# Side-chain swaps in a minibinder against a uroporphyrinogen III synthase domain

The target was a tetrapyrrole biosynthesis uroporphyrinogen III synthase domain-containing protein from Acidobacteriota.

Target sequence: MRRLGLARASDDAMSRAVLAAGWEPVPFHVTAMEATGAEPPLARPDAVIVLSPAAARLARIPAGALCLAQGAATARALEGREVLTSALPQAEGLFQLLKERFPAGGQFLLARAERSREHLEAAAQGTPWFLHPWITHRESPLAPLPDPEGLDALLALSPLQAEVLGPCSGDRLRFAWGERTARAFADSGYPSHGWCEPQIPALQRMLLERG

Starting binder: MKTAEEIAKELKENLETLTKEKFFELLRELGEFYEAAGGPKVPDSDIEEIYENRFGNPELFEDDLDELGLSDYLEED

A model of the two together, with the target as the first chain:
Amino acid sequence: MRRLGLARASDDAMSRAVLAAGWEPVPFHVTAMEATGAEPPLARPDAVIVLSPAAARLARIPAGALCLAQGAATARALEGREVLTSALPQAEGLFQLLKERFPAGGQFLLARAERSREHLEAAAQGTPWFLHPWITHRESPLAPLPDPEGLDALLALSPLQAEVLGPCSGDRLRFAWGERTARAFADSGYPSHGWCEPQIPALQRMLLERG
Amino acid sequence: MKTAEEIAKELKENLETLTKEKFFELLRELGEFYEAAGGPKVPDSDIEEIYENRFGNPELFEDDLDELGLSDYLEED
């Protein structure tokens, strides 16, 4: 049975589908979500906006800073700090909180992931609330990378994984989850040998055809 | 019209069985809700990336849902 490395646990639904297609799934993680260690771009913000539990865990939020949490899960991750929580979902809740507590405007840190969308920054344009993006965490290549010894193929599940897996693939088959990931393999100089629509049945069909 | 909570629940319960068309429908509805609340339009290219991440990169999928304010609706306790 040929061995396929992918960034999923052995008992995961995708890994079970790989096994059902006649390949041995092998957990092979090449990236992780990590703190960036970036210093805040604003020394004395009126508050720090925190959008997720991951941002709450990984940001080095200044001591004594007021936090604005989007949702109860994020607020719980900020336990021990001064926290105001939005009552409404999405940007509406954040701007309602800003309107209530900072009606004259202000300067805010926006703790976010490196690859997150800029929806809130866009929504704040033209308002008196200046949101300063602060990249607090990102998906990063592992250092050192795990050894692909014994693997016959590698499946990249994202463009970043393709960028990392390409150079270390050697003679192994390279498979891509989705066209964007396949393009990332090609752009890095290590074209994939196949790609599938990013659905489990399409992955199974691709693997059955190759096995 | 679905609420954000109803959209999040439908995504969670049907993640493995949703067609691409239905997934885009749900995320476009979120985008309309967001836009009506003063947010920018959510382009189909963003929805495509989220669609890929739902299985391919669950950590990024969770971040996408958190940024859109849905994570609290997906938590059970």
């Amino acid at each position: 049975m040929r061995r396929l490395g992918l960034a999923r646990a052995s008992d995961d639904a995708m890994s079970r589908a790989v096994l059902a297609a006649g390949w041995e799934p092998v957990p092979f993680h090449v990236t992780a979500m990590e703190a960036t260690g970036a210093e805040p771009p604003l020394a004395r913000p009126d508050a720090v906006i925190v959008l997720s539990p991951a941002a709450a865990r990984l940001a080095r939020i200044p001591a004594g800073a007021l936090c604005l949490a989007q949702g109860a899960a994020t607020a719980r991750a900020l336990e021990g700090r001064e926290v105001l929580t939005s009552a409404l979902p999405q940007a509406e809740g954040l701007f309602q909180l800003l309107k209530e507590r900072f009606p004259a405007g202000g300067q805010f840190l926006l703790a976010r992931a490196e690859r997150s969308r800029e929806h809130l920054e866009a929504a704040a344009q033209g308002t008196p609330w200046f949101l300063h993006p602060w990249i607090t965490h990102r998906e990063s290549p592992l250092a050192p990378l795990p050894d692909p010894e014994g693997l016959d193929a590698l499946l990249a599940l994202s463009p970043l994984q393709a960028e990392v897996l390409g150079p270390c693939s050697g003679d192994r088959l390279r498979f891509a989850w989705g066209e964007r990931t396949a393009r990332a393999f090609a752009d890095s100089g290590y074209p994939s040998h196949g790609w599938c629509e990013p659905q489990i049945p399409a992955l199974q069909r691709m693997l059955l055809e190759r096995g | 019209m679905k609420t954000a909570e109803e959209i999040a629940k439908e995504l969670k319960e049907n993640l493995e069985t949703l067609t691409k068309e239905k997934f885009f429908e749900l995320l476009r509805e979120l985008g309309e809700f967001y836009e009506a609340a003063g947010g920018p339009k959510v382009p189909d290219s963003d929805i495509e990336e989220i669609y890929e991440n739902r299985f391919g990169n669950p950590e990024l999928f969770e971040d996408d849902l958190d940024e859109l304010g849905l994570s609290d609706y997906l938590e059970e306790d």

Every structure here was modelled, and every verdict on binding was a prediction from the computed interface rather than a measurement.

## p.Gly69Gln

The first design, with p.Gly69Gln in a binder loop, scored below the starting sequence, our initial baseline. The glycine had only grazed the target's Gln70, Pro89 and Gln90, and with glutamine the binder could not be placed reliably. Perhaps the loop needed glycine's flexibility or small size.

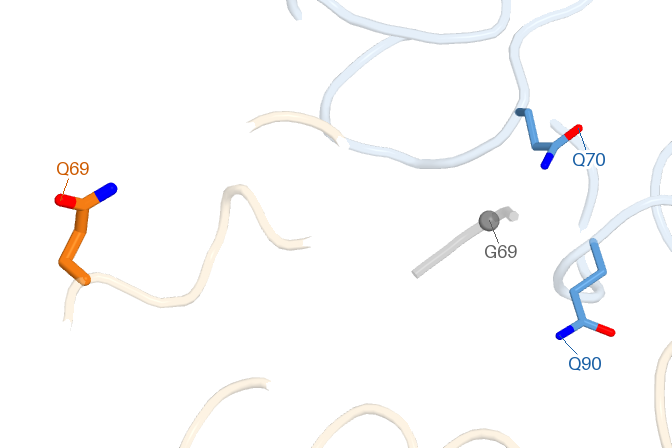
p.Gly69Gln laid onto the earlier pose near target Gln70 and Gln90, with the old residue gray, the new orange and the target's blue. These views use one predicted model apiece and draw its polar contacts as dashes; the discussion ignores those that don't recur across predictions.

## p.Ile50Glu

Next came p.Ile50Glu in helix 3, which was inferior by the score. Isoleucine had just brushed the target's Arg117. You might expect glutamate to pair with that arginine, but no dependable pose emerged. Losing a hydrophobic side chain may have unsettled the binder's own packing.

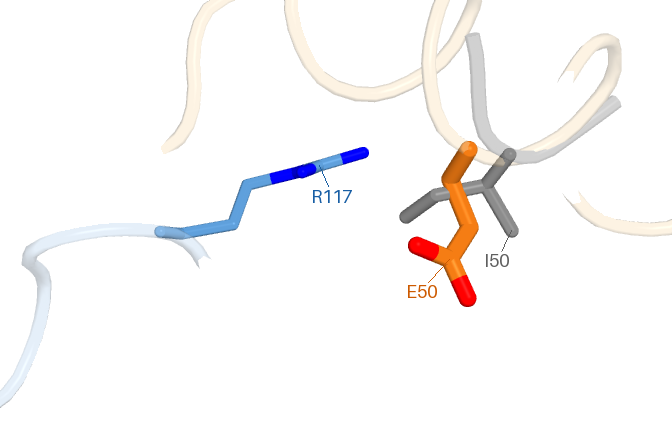
p.Ile50Glu overlaid on the earlier pose, beside target Arg117.

## p.Ala4Thr

With p.Ala4Thr in helix 1, the design scored about level with the baseline. Alanine had sat at the fringe of the target's Pro89 and Gln90, so there was probably little to lose, although the new pose was uncertain. The swap was not kept.

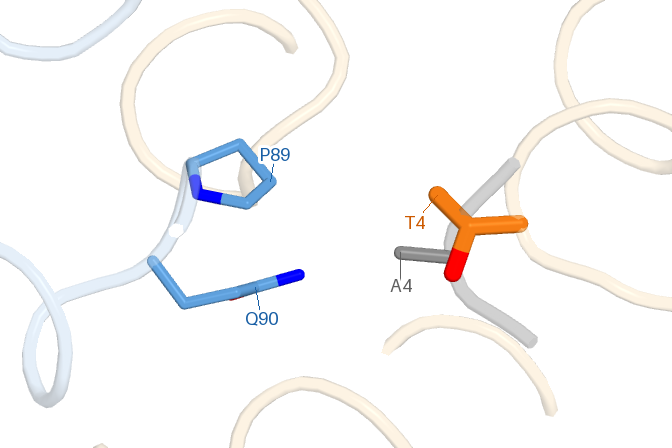
p.Ala4Thr with target Pro89 and Gln90.

## p.Glu49Thr and p.Asp64Asn

Pairing p.Glu49Thr in helix 3 with p.Asp64Asn in helix 4 gave a design that scored below the baseline. Both acids had formed salt bridges with the target's Arg117, and Glu49 had another with target Arg180. Neutral replacements left no trustworthy pose. Lost charge pairing was a plausible cause, but neither swap was tested alone.

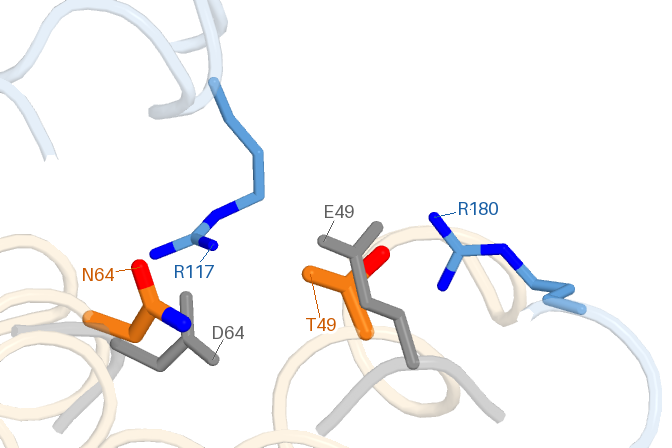
p.Glu49Thr and p.Asp64Asn with target Arg117 and Arg180.

## p.Asn53Glu

The design with p.Asn53Glu, in helix 3, scored above the baseline and replaced it. Asparagine had made no lasting contact, and glutamate only skimmed the target's Arg117. Elsewhere, binder Glu59 gained a salt bridge to target Arg57, while binder Glu49 let go of target Arg180 and binder Tyr34 stopped packing against target His119. These contacts did not clearly explain the gain, though extra negative charge may have suited the nearby arginines.

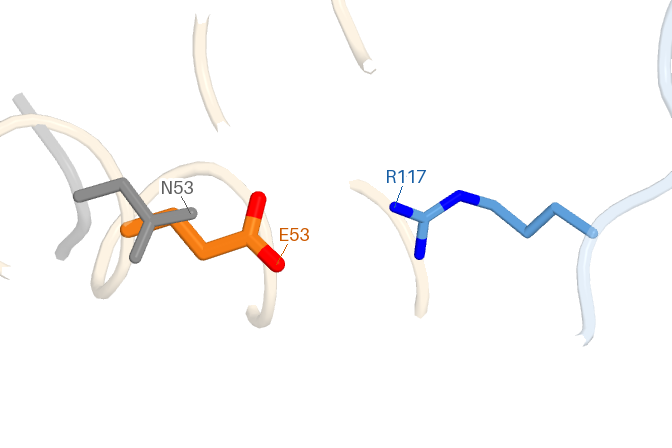
p.Asn53Glu with target Arg117.

## p.Ala37His and p.Tyr51Gly

Together, p.Ala37His in helix 2 and p.Tyr51Gly in helix 3 scored far below the new baseline. Alanine had rested against the target's Glu92, while tyrosine had lain on target Pro198 and hydrogen-bonded to Gln199. The design had no reliable placement. Histidine may have crowded a close fit, or glycine may have cost both the ring's contacts and some helix stability.

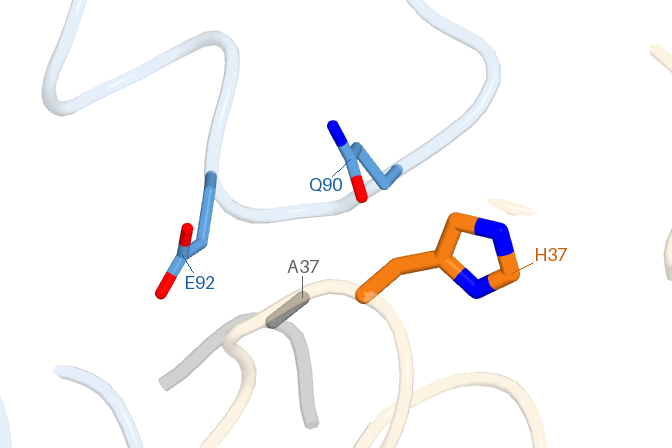
p.Ala37His with target Gln90 and Glu92.

## p.Phe55Met and p.Leu60Ile

The loop swap p.Phe55Met, combined with p.Leu60Ile in helix 4, was far superior by the score, and both were carried forward. Methionine preserved phenylalanine's backbone hydrogen bond to the target's Arg8 and its packing against Met14 and Trp177. Leucine had scarcely reached target Met33 and Arg115, whereas isoleucine settled against Met33 and Glu139.

Binder Glu16 also met target Ile200, and binder Glu53 bridged to target Arg115. Binder Glu52 exchanged its salt bridge with target Arg180 for a hydrogen bond to the Glu179 backbone. Reshaped hydrophobic side chains may have seated the binder better, but the credit belonged to the pair.

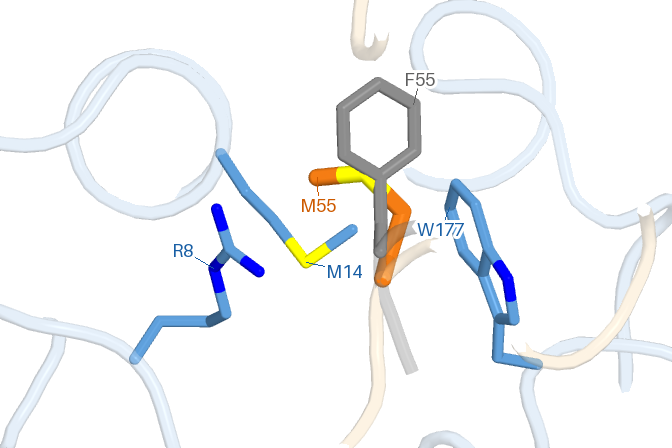
p.Phe55Met with target Arg8, Met14 and Trp177.

## p.Lys20Gln and p.Asn57Lys

A design combining p.Lys20Gln in helix 2 with the loop swap p.Asn57Lys scored far below that baseline. The old lysine had lightly touched target Gln199, and the asparagine had skirted a target patch including Met33 and Glu139. No convincing pose resulted, and such faint contacts left the drop unexplained.

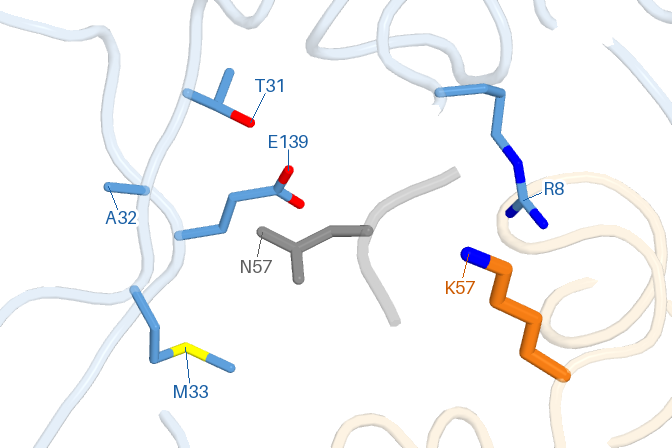
p.Asn57Lys laid onto the earlier pose, among target Arg8, Thr31, Ala32, Met33 and Glu139.

## p.Asp46Ser and p.Asp72Glu

With p.Asp46Ser in helix 3 and p.Asp72Glu in a loop, the design was far inferior by the score. Serine kept aspartate's packing against target Arg117 and its hydrogen bond to His119, but lost the Arg117 salt bridge. Binder Glu72 turned a glancing contact into a hydrogen bond with the target's Ala72 backbone. The missing charge may have outweighed that gain, or the longer acid may have carried its own cost.

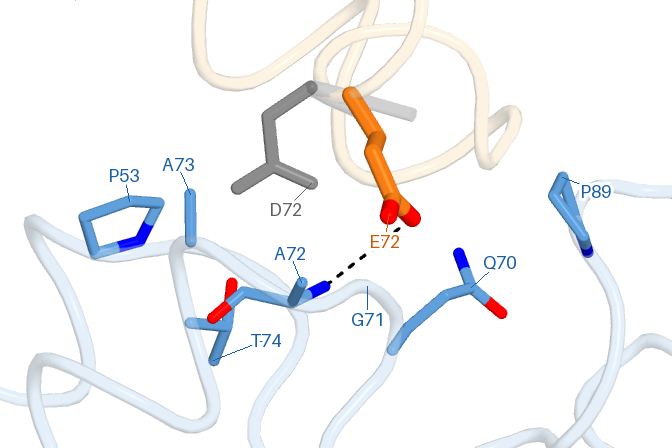
p.Asp72Glu with target residues including Gly71, Ala72 and Ala73.

## p.Glu59Ile and p.Glu76Ala

The swaps p.Glu59Ile in helix 4 and p.Glu76Ala in the tail scored far below the baseline. Binder Glu59 had leaned on target Met33 and paired with target Arg57, while binder Glu76 had no regular partner. Isoleucine could offer packing but no charge, making it the likelier culprit, though there was no credible pose to check.

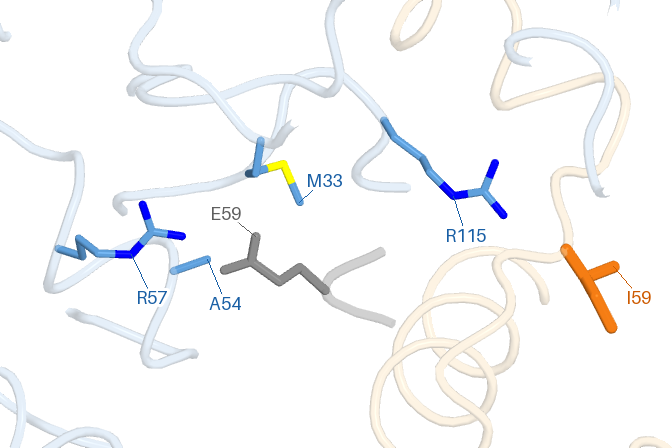
p.Glu59Ile overlaid on the earlier pose, near target Met33, Ala54, Arg57 and Arg115.

## p.Arg54His and p.Asp72Glu

Here p.Asp72Glu returned alongside p.Arg54His in helix 3, and the design scored far below the baseline. The arginine had hydrogen-bonded to the target's Pro198 backbone, which a shorter histidine might not reach. Binder Asp72 had hovered by target Gly71 through Ala73. The new pose was unresolved, and since both designs containing Glu72 fared badly, either swap could have been responsible.

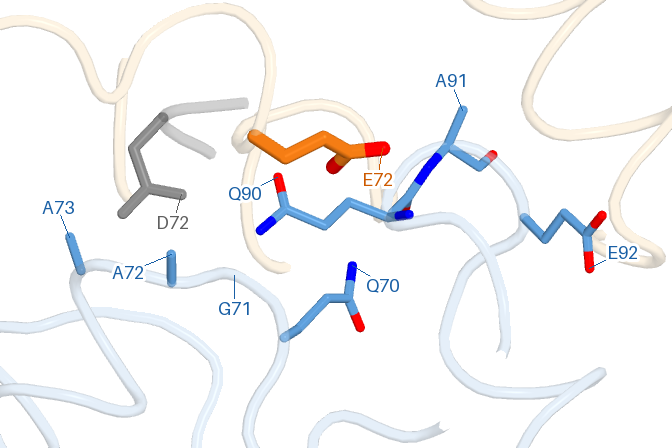
p.Asp72Glu with target Gln70 through Ala73 and Gln90 through Glu92.

## p.Glu52Asp and p.Asp63Gln

Combining p.Glu52Asp in helix 3 with p.Asp63Gln in helix 4 proved far inferior by the score. The shortened acid still touched target Arg180 but lost hydrogen bonds with Trp177 and the Glu179 backbone. Binder Asp63 had packed against target Met33 and hydrogen-bonded to Ser52 and His137; glutamine merely rested against that serine. New packing elsewhere apparently could not compensate, suggesting that these polar contacts depended on side-chain reach.

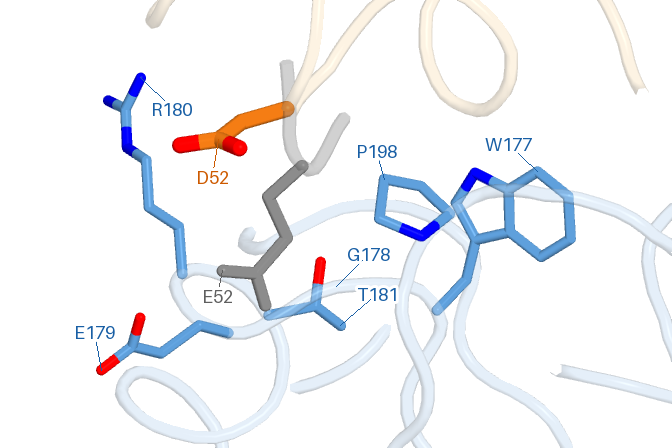
p.Glu52Asp with target Trp177 through Thr181 and Pro198.

## p.Leu15Ala and p.Phe33Glu

The design carrying p.Leu15Ala in a loop and p.Phe33Glu in helix 2 scored far above the baseline and took its place. Local contacts did not tell us why: position 15 had no stable target partner, and position 33 only grazed target Gln90, before and after.

Elsewhere, binder Ala37 gained a backbone-to-backbone hydrogen bond with target Glu92, and binder Pro40 and Asp72 packed against target Leu120 and Ala72, respectively. Salt bridges from binder Glu49 and Glu59 disappeared. The two swaps may have acted indirectly, by shifting how the binder sat.

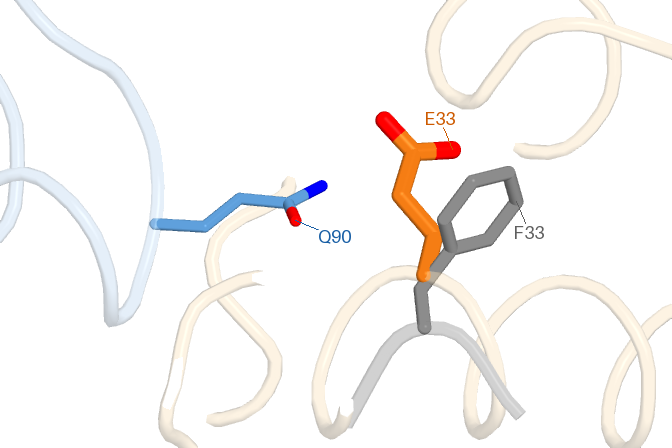
p.Phe33Glu with target Gln90.

## p.Gly38Met

On its own, the loop swap p.Gly38Met scored far below the updated baseline. Glycine had hardly met the target, while methionine packed against its Ala91, Glu92 and Phe95. However, binder Glu16 lost its salt bridge to target Arg8 and its packing against Trp177, even as it escaped the like charge of Asp12. Filling one spot may have displaced the binder at another.

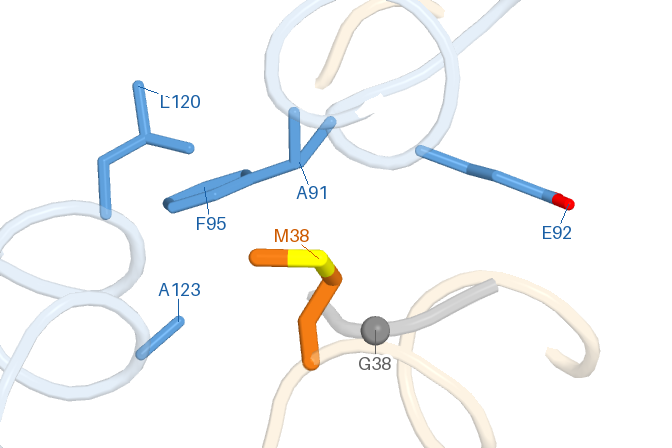
p.Gly38Met with the old binder laid onto the new pose, near target Ala91, Glu92, Phe95, Leu120 and Ala123.

## p.Glu53Pro and p.Gly69Asn

With p.Glu53Pro in helix 3 and the loop swap p.Gly69Asn, the design was far inferior by the score. By now binder Glu53 lay against target Pro159 and formed a salt bridge with Arg180, while binder Gly69 still made only passing contact. No pose could be trusted. Proline removed the charge and may have distorted the helix, and losing the glycine may again have hurt.

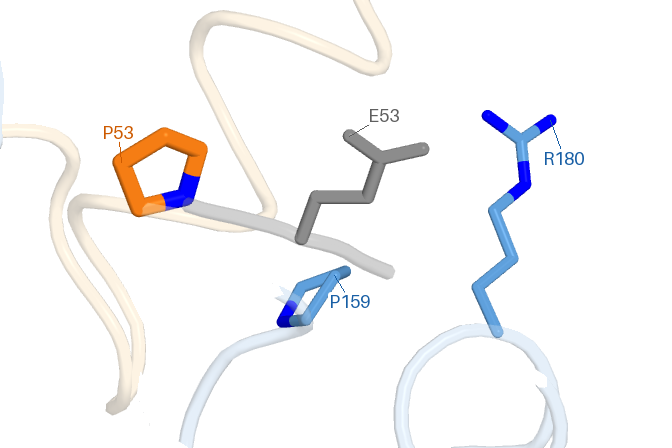
p.Glu53Pro laid onto the earlier pose, beside target Pro159 and Arg180.

## What this target wanted from a binder

The best design carried p.Leu15Ala, p.Phe33Glu, p.Asn53Glu, p.Phe55Met and p.Leu60Ile. It scored far above the start, with a confidently predicted interface.

Final binder: MKTAEEIAKELKENAETLTKEKFFELLRELGEEYEAAGGPKVPDSDIEEIYEERMGNPEIFEDDLDELGLSDYLEED

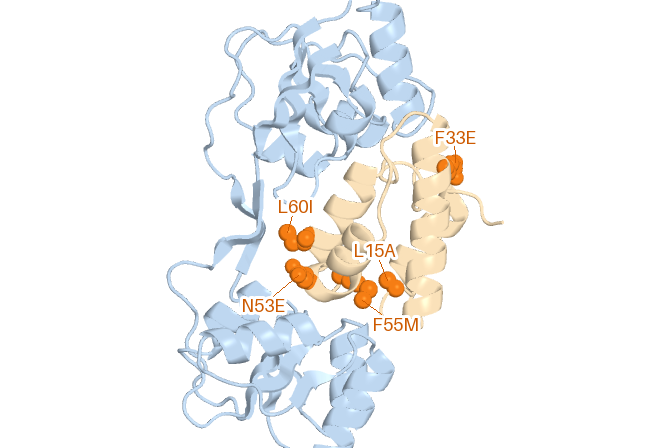
The final complex, with the target pale blue, the binder pale orange and side chains that differ from the start as orange spheres.

The predictions favored acids facing the target's arginines: binder Glu16 at Arg8, Glu48 and Glu53 at Arg180, and Asp64 and Glu67 at Arg115. They also favored keeping binder Asp46 by target Arg117 and His119, Glu52 by the target's Glu179 backbone, and Asp63 by target Ser52 and His137, though that evidence came from paired swaps.

For packing, the preferred binder set Tyr51 and Met55 against target Pro198, Ile60 against target Met33, Pro40 against target Leu120, and a small Ala37 against target Glu92.

The predictions argued against replacing the binder's Gly38 or Gly69 with larger residues, or Ile50 with an acid. Less directly, they discouraged neutralizing salt-bridging acids and putting glycine or proline into helix 3. Added local contact did not guarantee stronger predicted binding, so each swap had to be judged across the whole interface.